# Side-chain edits in a minibinder against a DinB family protein

The target is a DinB family protein from a Rhodocyclaceae bacterium.

Target sequence: MNASTGRSEAVDWKSHFETQIDYQIWANQILFESLSGLEPSALTRPEGLFFPSIHHTVDHLHVVLDLWAARLAGRDATADFHTIRQDDWSRLKAEIQQSLRTLGHWLGDRGEEFIDGEISYHRLGCALSRSSVRDVLVHLMGHFVHHRGQISAVATRLGAPAPEMDFLFYVRDLEAAEARMRG

Starting binder: MSFDEQFRAIDAEEEEAASSPAGRPPWGDLLYLRRLLRKYRDEELLSIYAQAAQALAALSSSSSSSSSSARRRLRRAQRRLRRYLRKKRR

All structures and outcomes below are model predictions, and none has been checked by experiment.

## The binder loop and helix 4

Trial 1 applies E15->Y and R82->Y to the starting binder, which serves as the template, and the variant underperforms in silico. Binder E15, in a loop, lies against target A94 and forms a salt bridge with target R101, while R82, in helix 4, hydrogen-bonds to the backbone of target R182. Tyrosine removes both charges, and no reliable binding pose emerges.

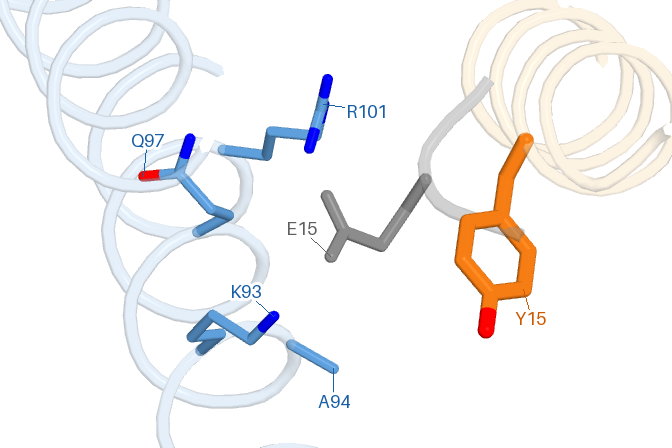
E15->Y near target A94 and R101, with the old side chain gray, the new one orange and target residues blue. These views use one predicted model apiece and draw its polar contacts as dashes; the discussion ignores those that don't recur across predictions.

Trial 2 pairs E15->Y with R82->Q and is less likely to bind, by the model. Glutamine can donate hydrogen bonds but is shorter than arginine and neutral. The pose is again uncertain. The shared loss of the E15 salt bridge may matter, but neither trial isolates it.

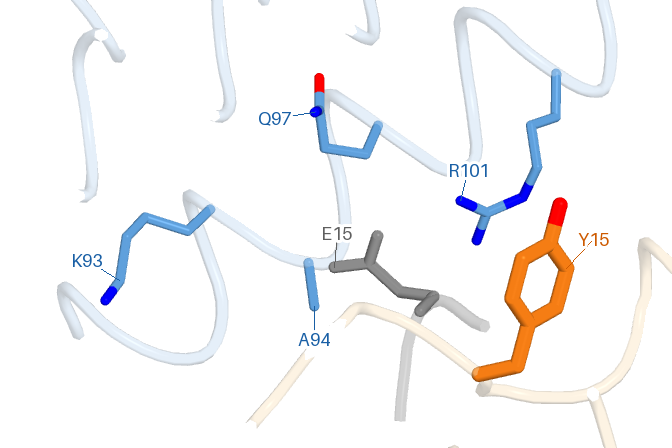
E15->Y beside target K93, A94, Q97 and R101.

## Helix 2 and its neighbors

Trial 3, W27->Y, is expected to give a weaker binder. In the template, this helix 2 tryptophan rests against target W26. Tyrosine offers a smaller aromatic surface, but the variant cannot be placed reliably enough to show what changes.

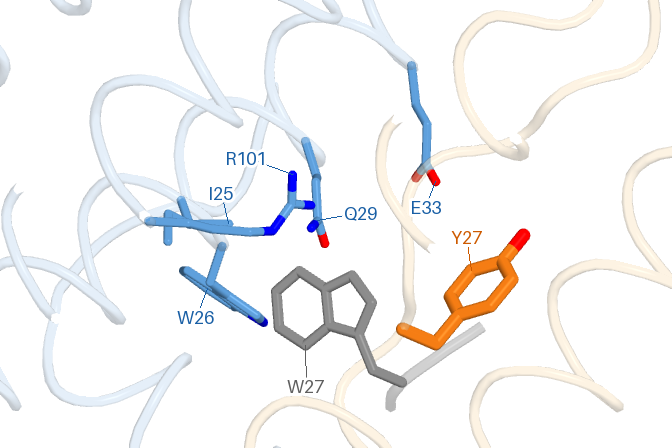
W27->Y near target W26, Q29 and E33.

Trial 4 combines D29->F and Q78->K and is predicted to bind more weakly. Binder D29 forms a salt bridge with target R180, and Q78, in helix 4, hydrogen-bonds to that residue's backbone and touches target M181. Removing an acid and adding a base near an arginine is plausibly unfavorable, though no dependable pose confirms this.

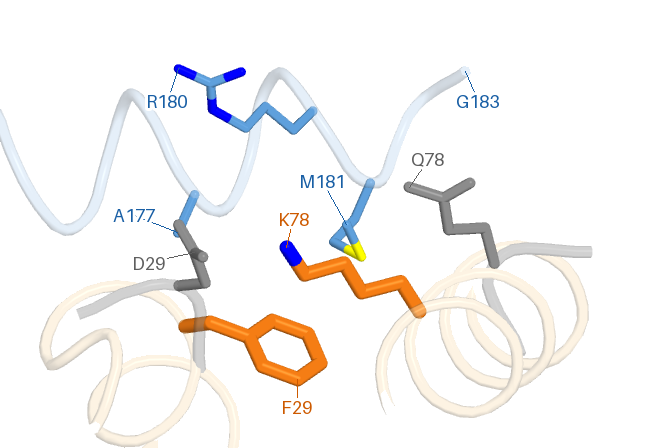
D29->F and Q78->K near target R180 and M181.

In trial 5, Y32->F underperforms in silico. Binder Y32 covers target A177, E178 and R182 and hydrogen-bonds to R182. Phenylalanine lacks the hydroxyl, which may matter in this template's arrangement, and the variant has no well-defined pose.

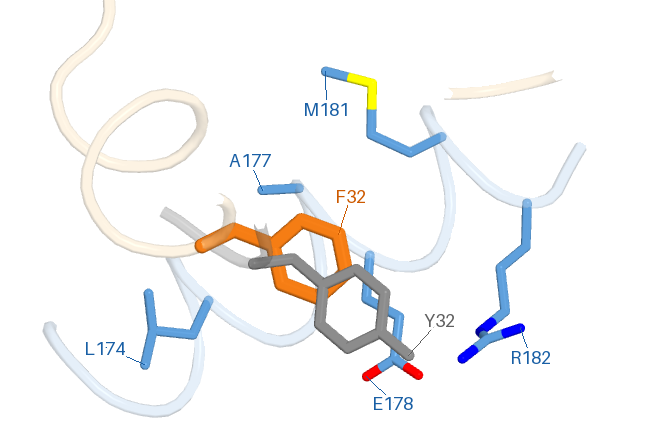
Y32->F near target A177, E178 and R182.

Trial 6, L31->F, is predicted to bind far more tightly and becomes the template. The leucine touches target D173 and L174, whereas the phenylalanine reaches target D22, I25, W26, Y170 and L174. The larger ring appears to fill this mostly hydrophobic, partly aromatic patch better.

The binder also shifts. Its W27 gains a hydrogen bond to target E33, its G28 backbone bonds to target D173, and its R34 moves away from the like-charged target R101 to lie against target D22. Binder L33 and L74 lose contact with target M181.

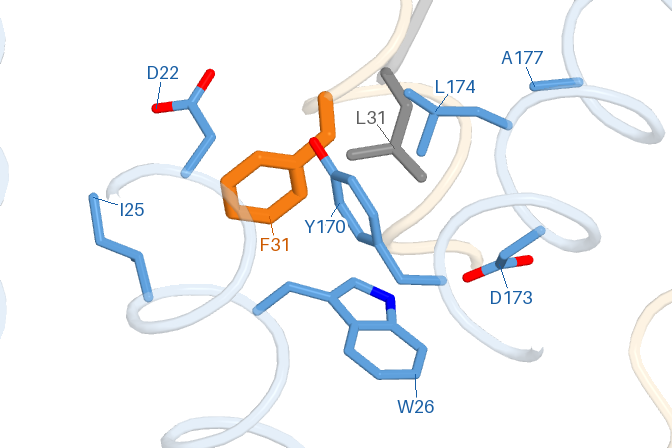
L31->F among target D22, I25, W26, Y170 and L174.

## The interface rim and the M181 patch

Trial 7, A18->H, performs about as well as the template in silico and is not kept. Neither side chain at this loop position makes a persistent contact with the target, which probably explains the indifference.

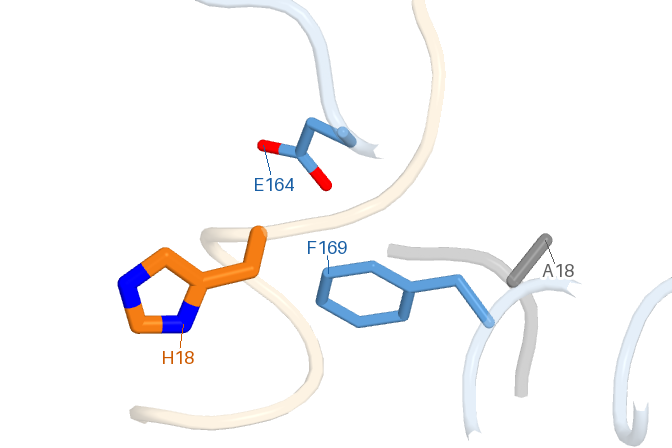
A18->H with target E164 and F169.

With L81->F, trial 8 is expected to be a weaker binder. Both side chains at this helix 4 position lie against target M181. Binder L85 loses its contact with that methionine, while binder L33 gains one and binder R82 touches target R182. The ring may disturb the local packing, but the contacts give no clear cause.

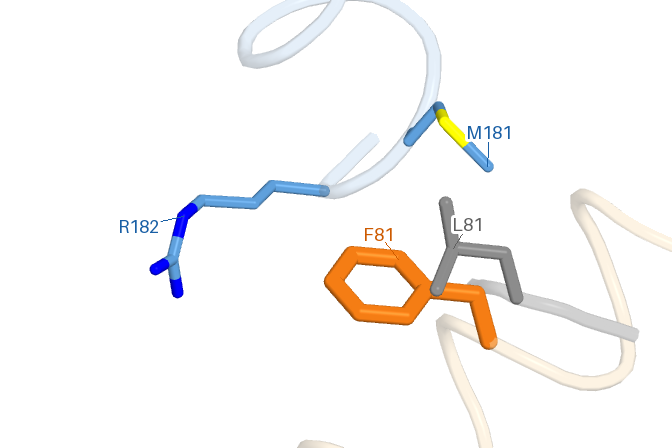
L81->F beside target M181 and R182.

Trial 9, R82->A, is far less likely to bind, by the model. In this template, binder R82 hydrogen-bonds to the backbone of target R180 and lies along target M181. Alanine keeps neither contact, and the pose shifts. New interactions, including a salt bridge from binder E15 to target R101, do not compensate. The long arginine therefore seems to anchor helix 4.

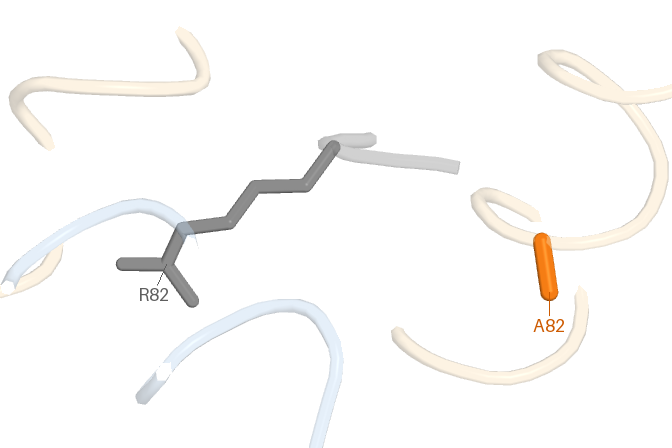
Close-up of R82->A, with no target residue near enough to be drawn.

## The helix 2 face and flanking sites

Trial 10 introduces R24->E and Y32->M and underperforms by a wide margin in silico. Binder R24 only grazes target I30 and E33, while Y32 covers target A177, E178 and M181. One edit puts an acid near a target glutamate, and the other replaces a flat ring with a flexible chain. Either could contribute, and no reliable pose remains.

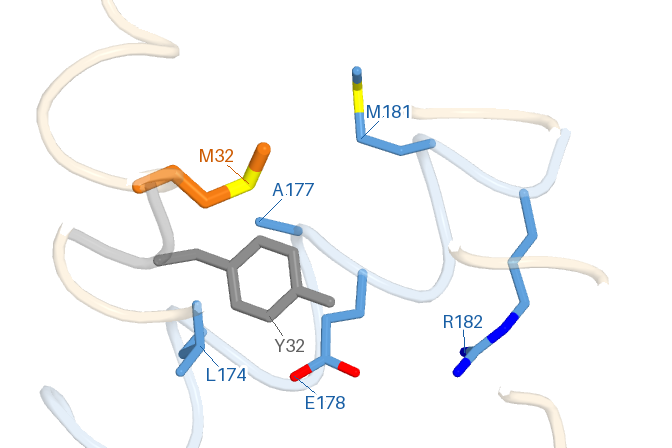
Y32->M near target A177, E178 and M181.

Trial 11, with F31->Y and L85->Q, is predicted to bind far more weakly. Binder F31 occupies the patch around target I25, W26 and Y170, and L85, in helix 4, touches target M181. Both edits add polar groups at greasy contacts, where shedding water is costly. The pose is uncertain, and their effects cannot be separated.

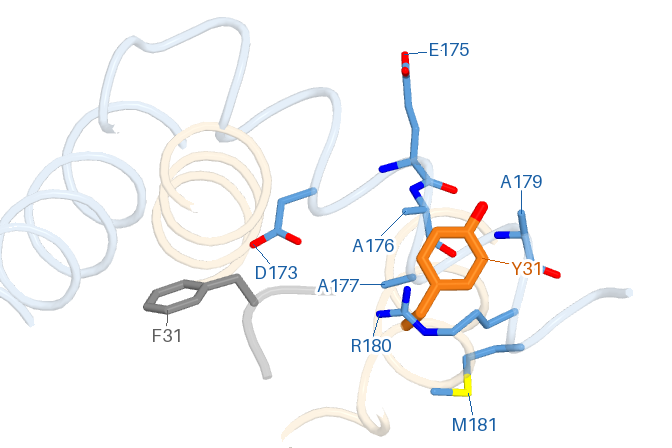
F31->Y shown with target D173, A177, R180 and M181.

Trial 12 combines D29->F with Q78->E, outperforms the template in silico, and replaces it. Binder F29 gives up the aspartate's salt bridge to target R180 but stays against target M181. Binder E78 keeps the glutamine's contact with M181 and takes over the pairing with R180. The two edits thus appear to preserve the charge pair while giving the methionine a hydrophobic neighbor. Trial 4 differs in both the template and the residue at position 78, so it cannot apportion the credit.

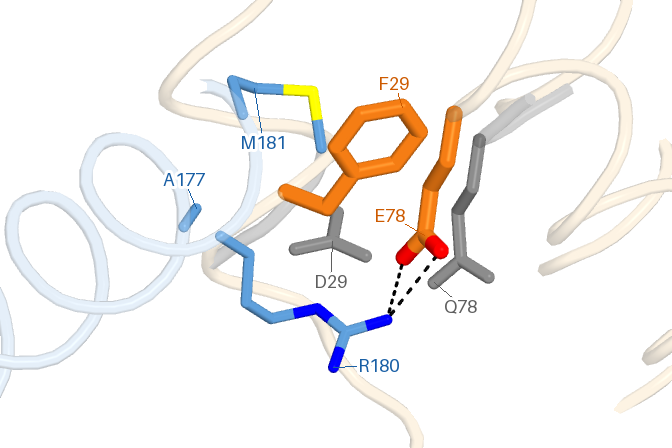
D29->F and Q78->E beside target A177, R180 and M181.

Trial 13 applies W27->Y to the new template, and predicted binding is essentially unchanged. Binder W27 now rests on target Q29 and hydrogen-bonds to target E33. Tyrosine stays against Q29 and bonds to it instead, apparently an even exchange. Tryptophan is retained.

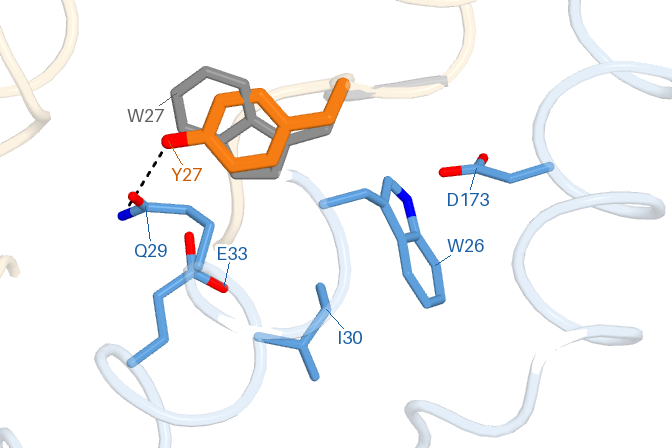
W27->Y near target W26, Q29 and E33.

In trial 14, P25->R with Y32->F is about as likely to bind as the template, by the model, and neither edit is kept. Proline and arginine at binder position 25 both merely brush target E33. Binder F32 holds on to target E178 and M181 but leaves A177, and binder L85 gains contact with target R182. Unlike in trial 5, Y32 has no hydrogen bond to lose, which may explain the tolerance.

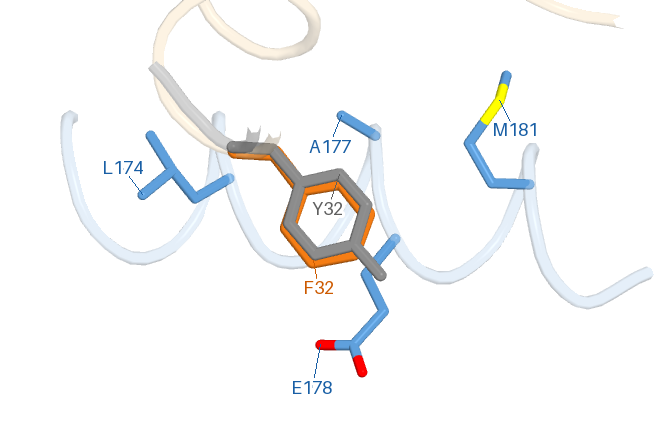
Y32->F beside target A177, E178 and M181.

Trial 15 makes F29->V and R82->D and is expected to yield a weaker binder. Valine loses the ring's packing against target M181 and only skims target A177 and R180. Aspartate cannot donate the arginine's hydrogen bond to the target R180 backbone and hardly reaches M181. Both side chains seem too short, although their separate costs are unknown.

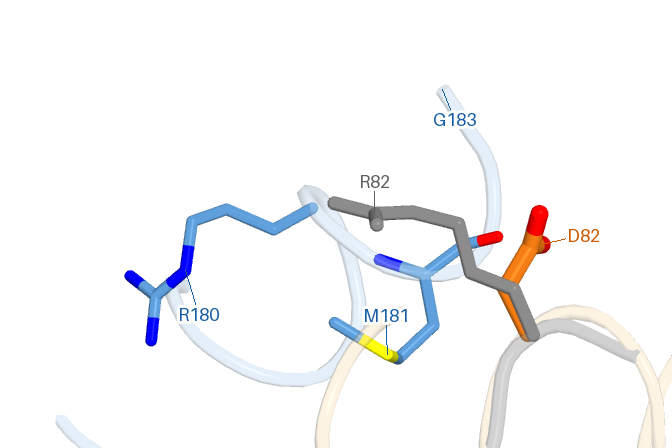
R82->D near target R180, M181 and G183.

## The loop and the start of helix 2

Trial 16, S19->D with P25->E, is predicted to bind more tightly and is carried forward. Binder S19, in the loop, only just contacts target S36, whereas aspartate hydrogen-bonds to target S90 and forms a salt bridge with target K93. Binder E25 trades the proline's glancing contact with target E33 for packing and a salt bridge with target R180. Each acid finds a basic partner, and either may drive the gain.

Elsewhere, binder E16 pairs with target R101, and the backbones of binder A22 and G23 bond to target E33. Binder E78 loses its salt bridge to target R180, G28 its bond to target D173, and F31 its contact with target L174.

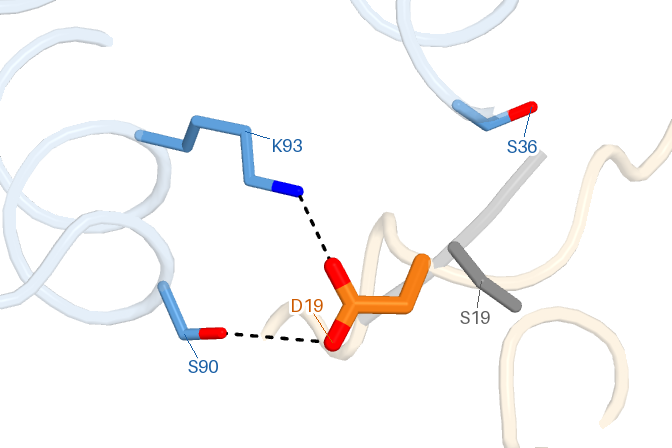
S19->D with target S36, S90 and K93.

Trial 17 applies W27->Y to this template and underperforms in silico. Tyrosine lies against target W26 and Q29, but it loses the hydrogen bond to target E33 without the replacement seen in trial 13. The bond from the binder G23 backbone to E33 also disappears. The cost of this edit appears to depend on the surrounding pose, and W27 stays.

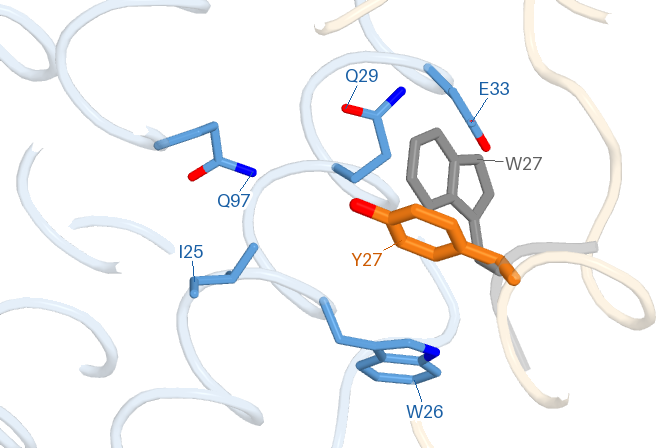
W27->Y near target W26, Q29 and E33.

## What the target favors

The best design comes from trial 16 and carries S19->D, P25->E, D29->F, L31->F and Q78->E. It has a confidently modelled interface and is expected to be a far stronger binder than the starting design.

Final binder: MSFDEQFRAIDAEEEEAADSPAGREPWGFLFYLRRLLRKYRDEELLSIYAQAAQALAALSSSSSSSSSSARRRLRRAERRLRRYLRKKRR

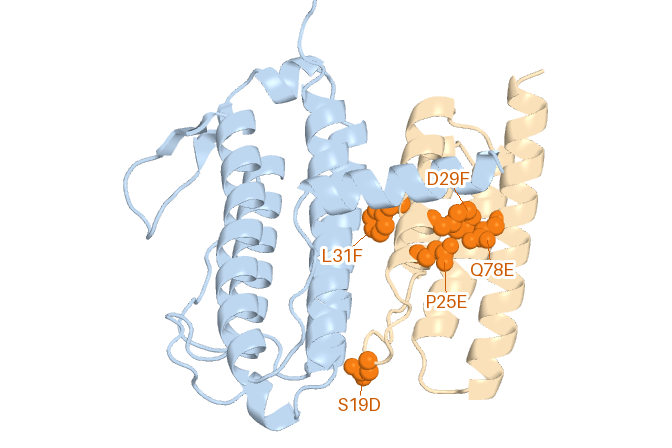
The whole final complex, with the target pale blue, the binder pale orange and side chains that differ from the start as orange spheres.

The predictions most clearly favor phenylalanine at binder position 31, against target I25, W26 and Y170, and arginine at 82, reaching the target R180 backbone. Around target M181, they favor binder F29, an aromatic ring at 32, leucines at 81 and 85, and E78, though several of these were edited only in pairs. Tryptophan at 27, bonded to target E33, is never bettered by tyrosine.

At the rim, the model favors acids at binder positions 19 and 25, facing target K93 and R180. Among unedited positions, binder E14 and E16 pair with target R101, and binder R34 and R38 with target D22.

The predictions argue against shortening binder R82 or enlarging L81 to phenylalanine. On evidence from paired edits only, they also discourage polar groups at 31 and 85, an acid at 24, methionine at 32, valine at 29 and lysine at 78.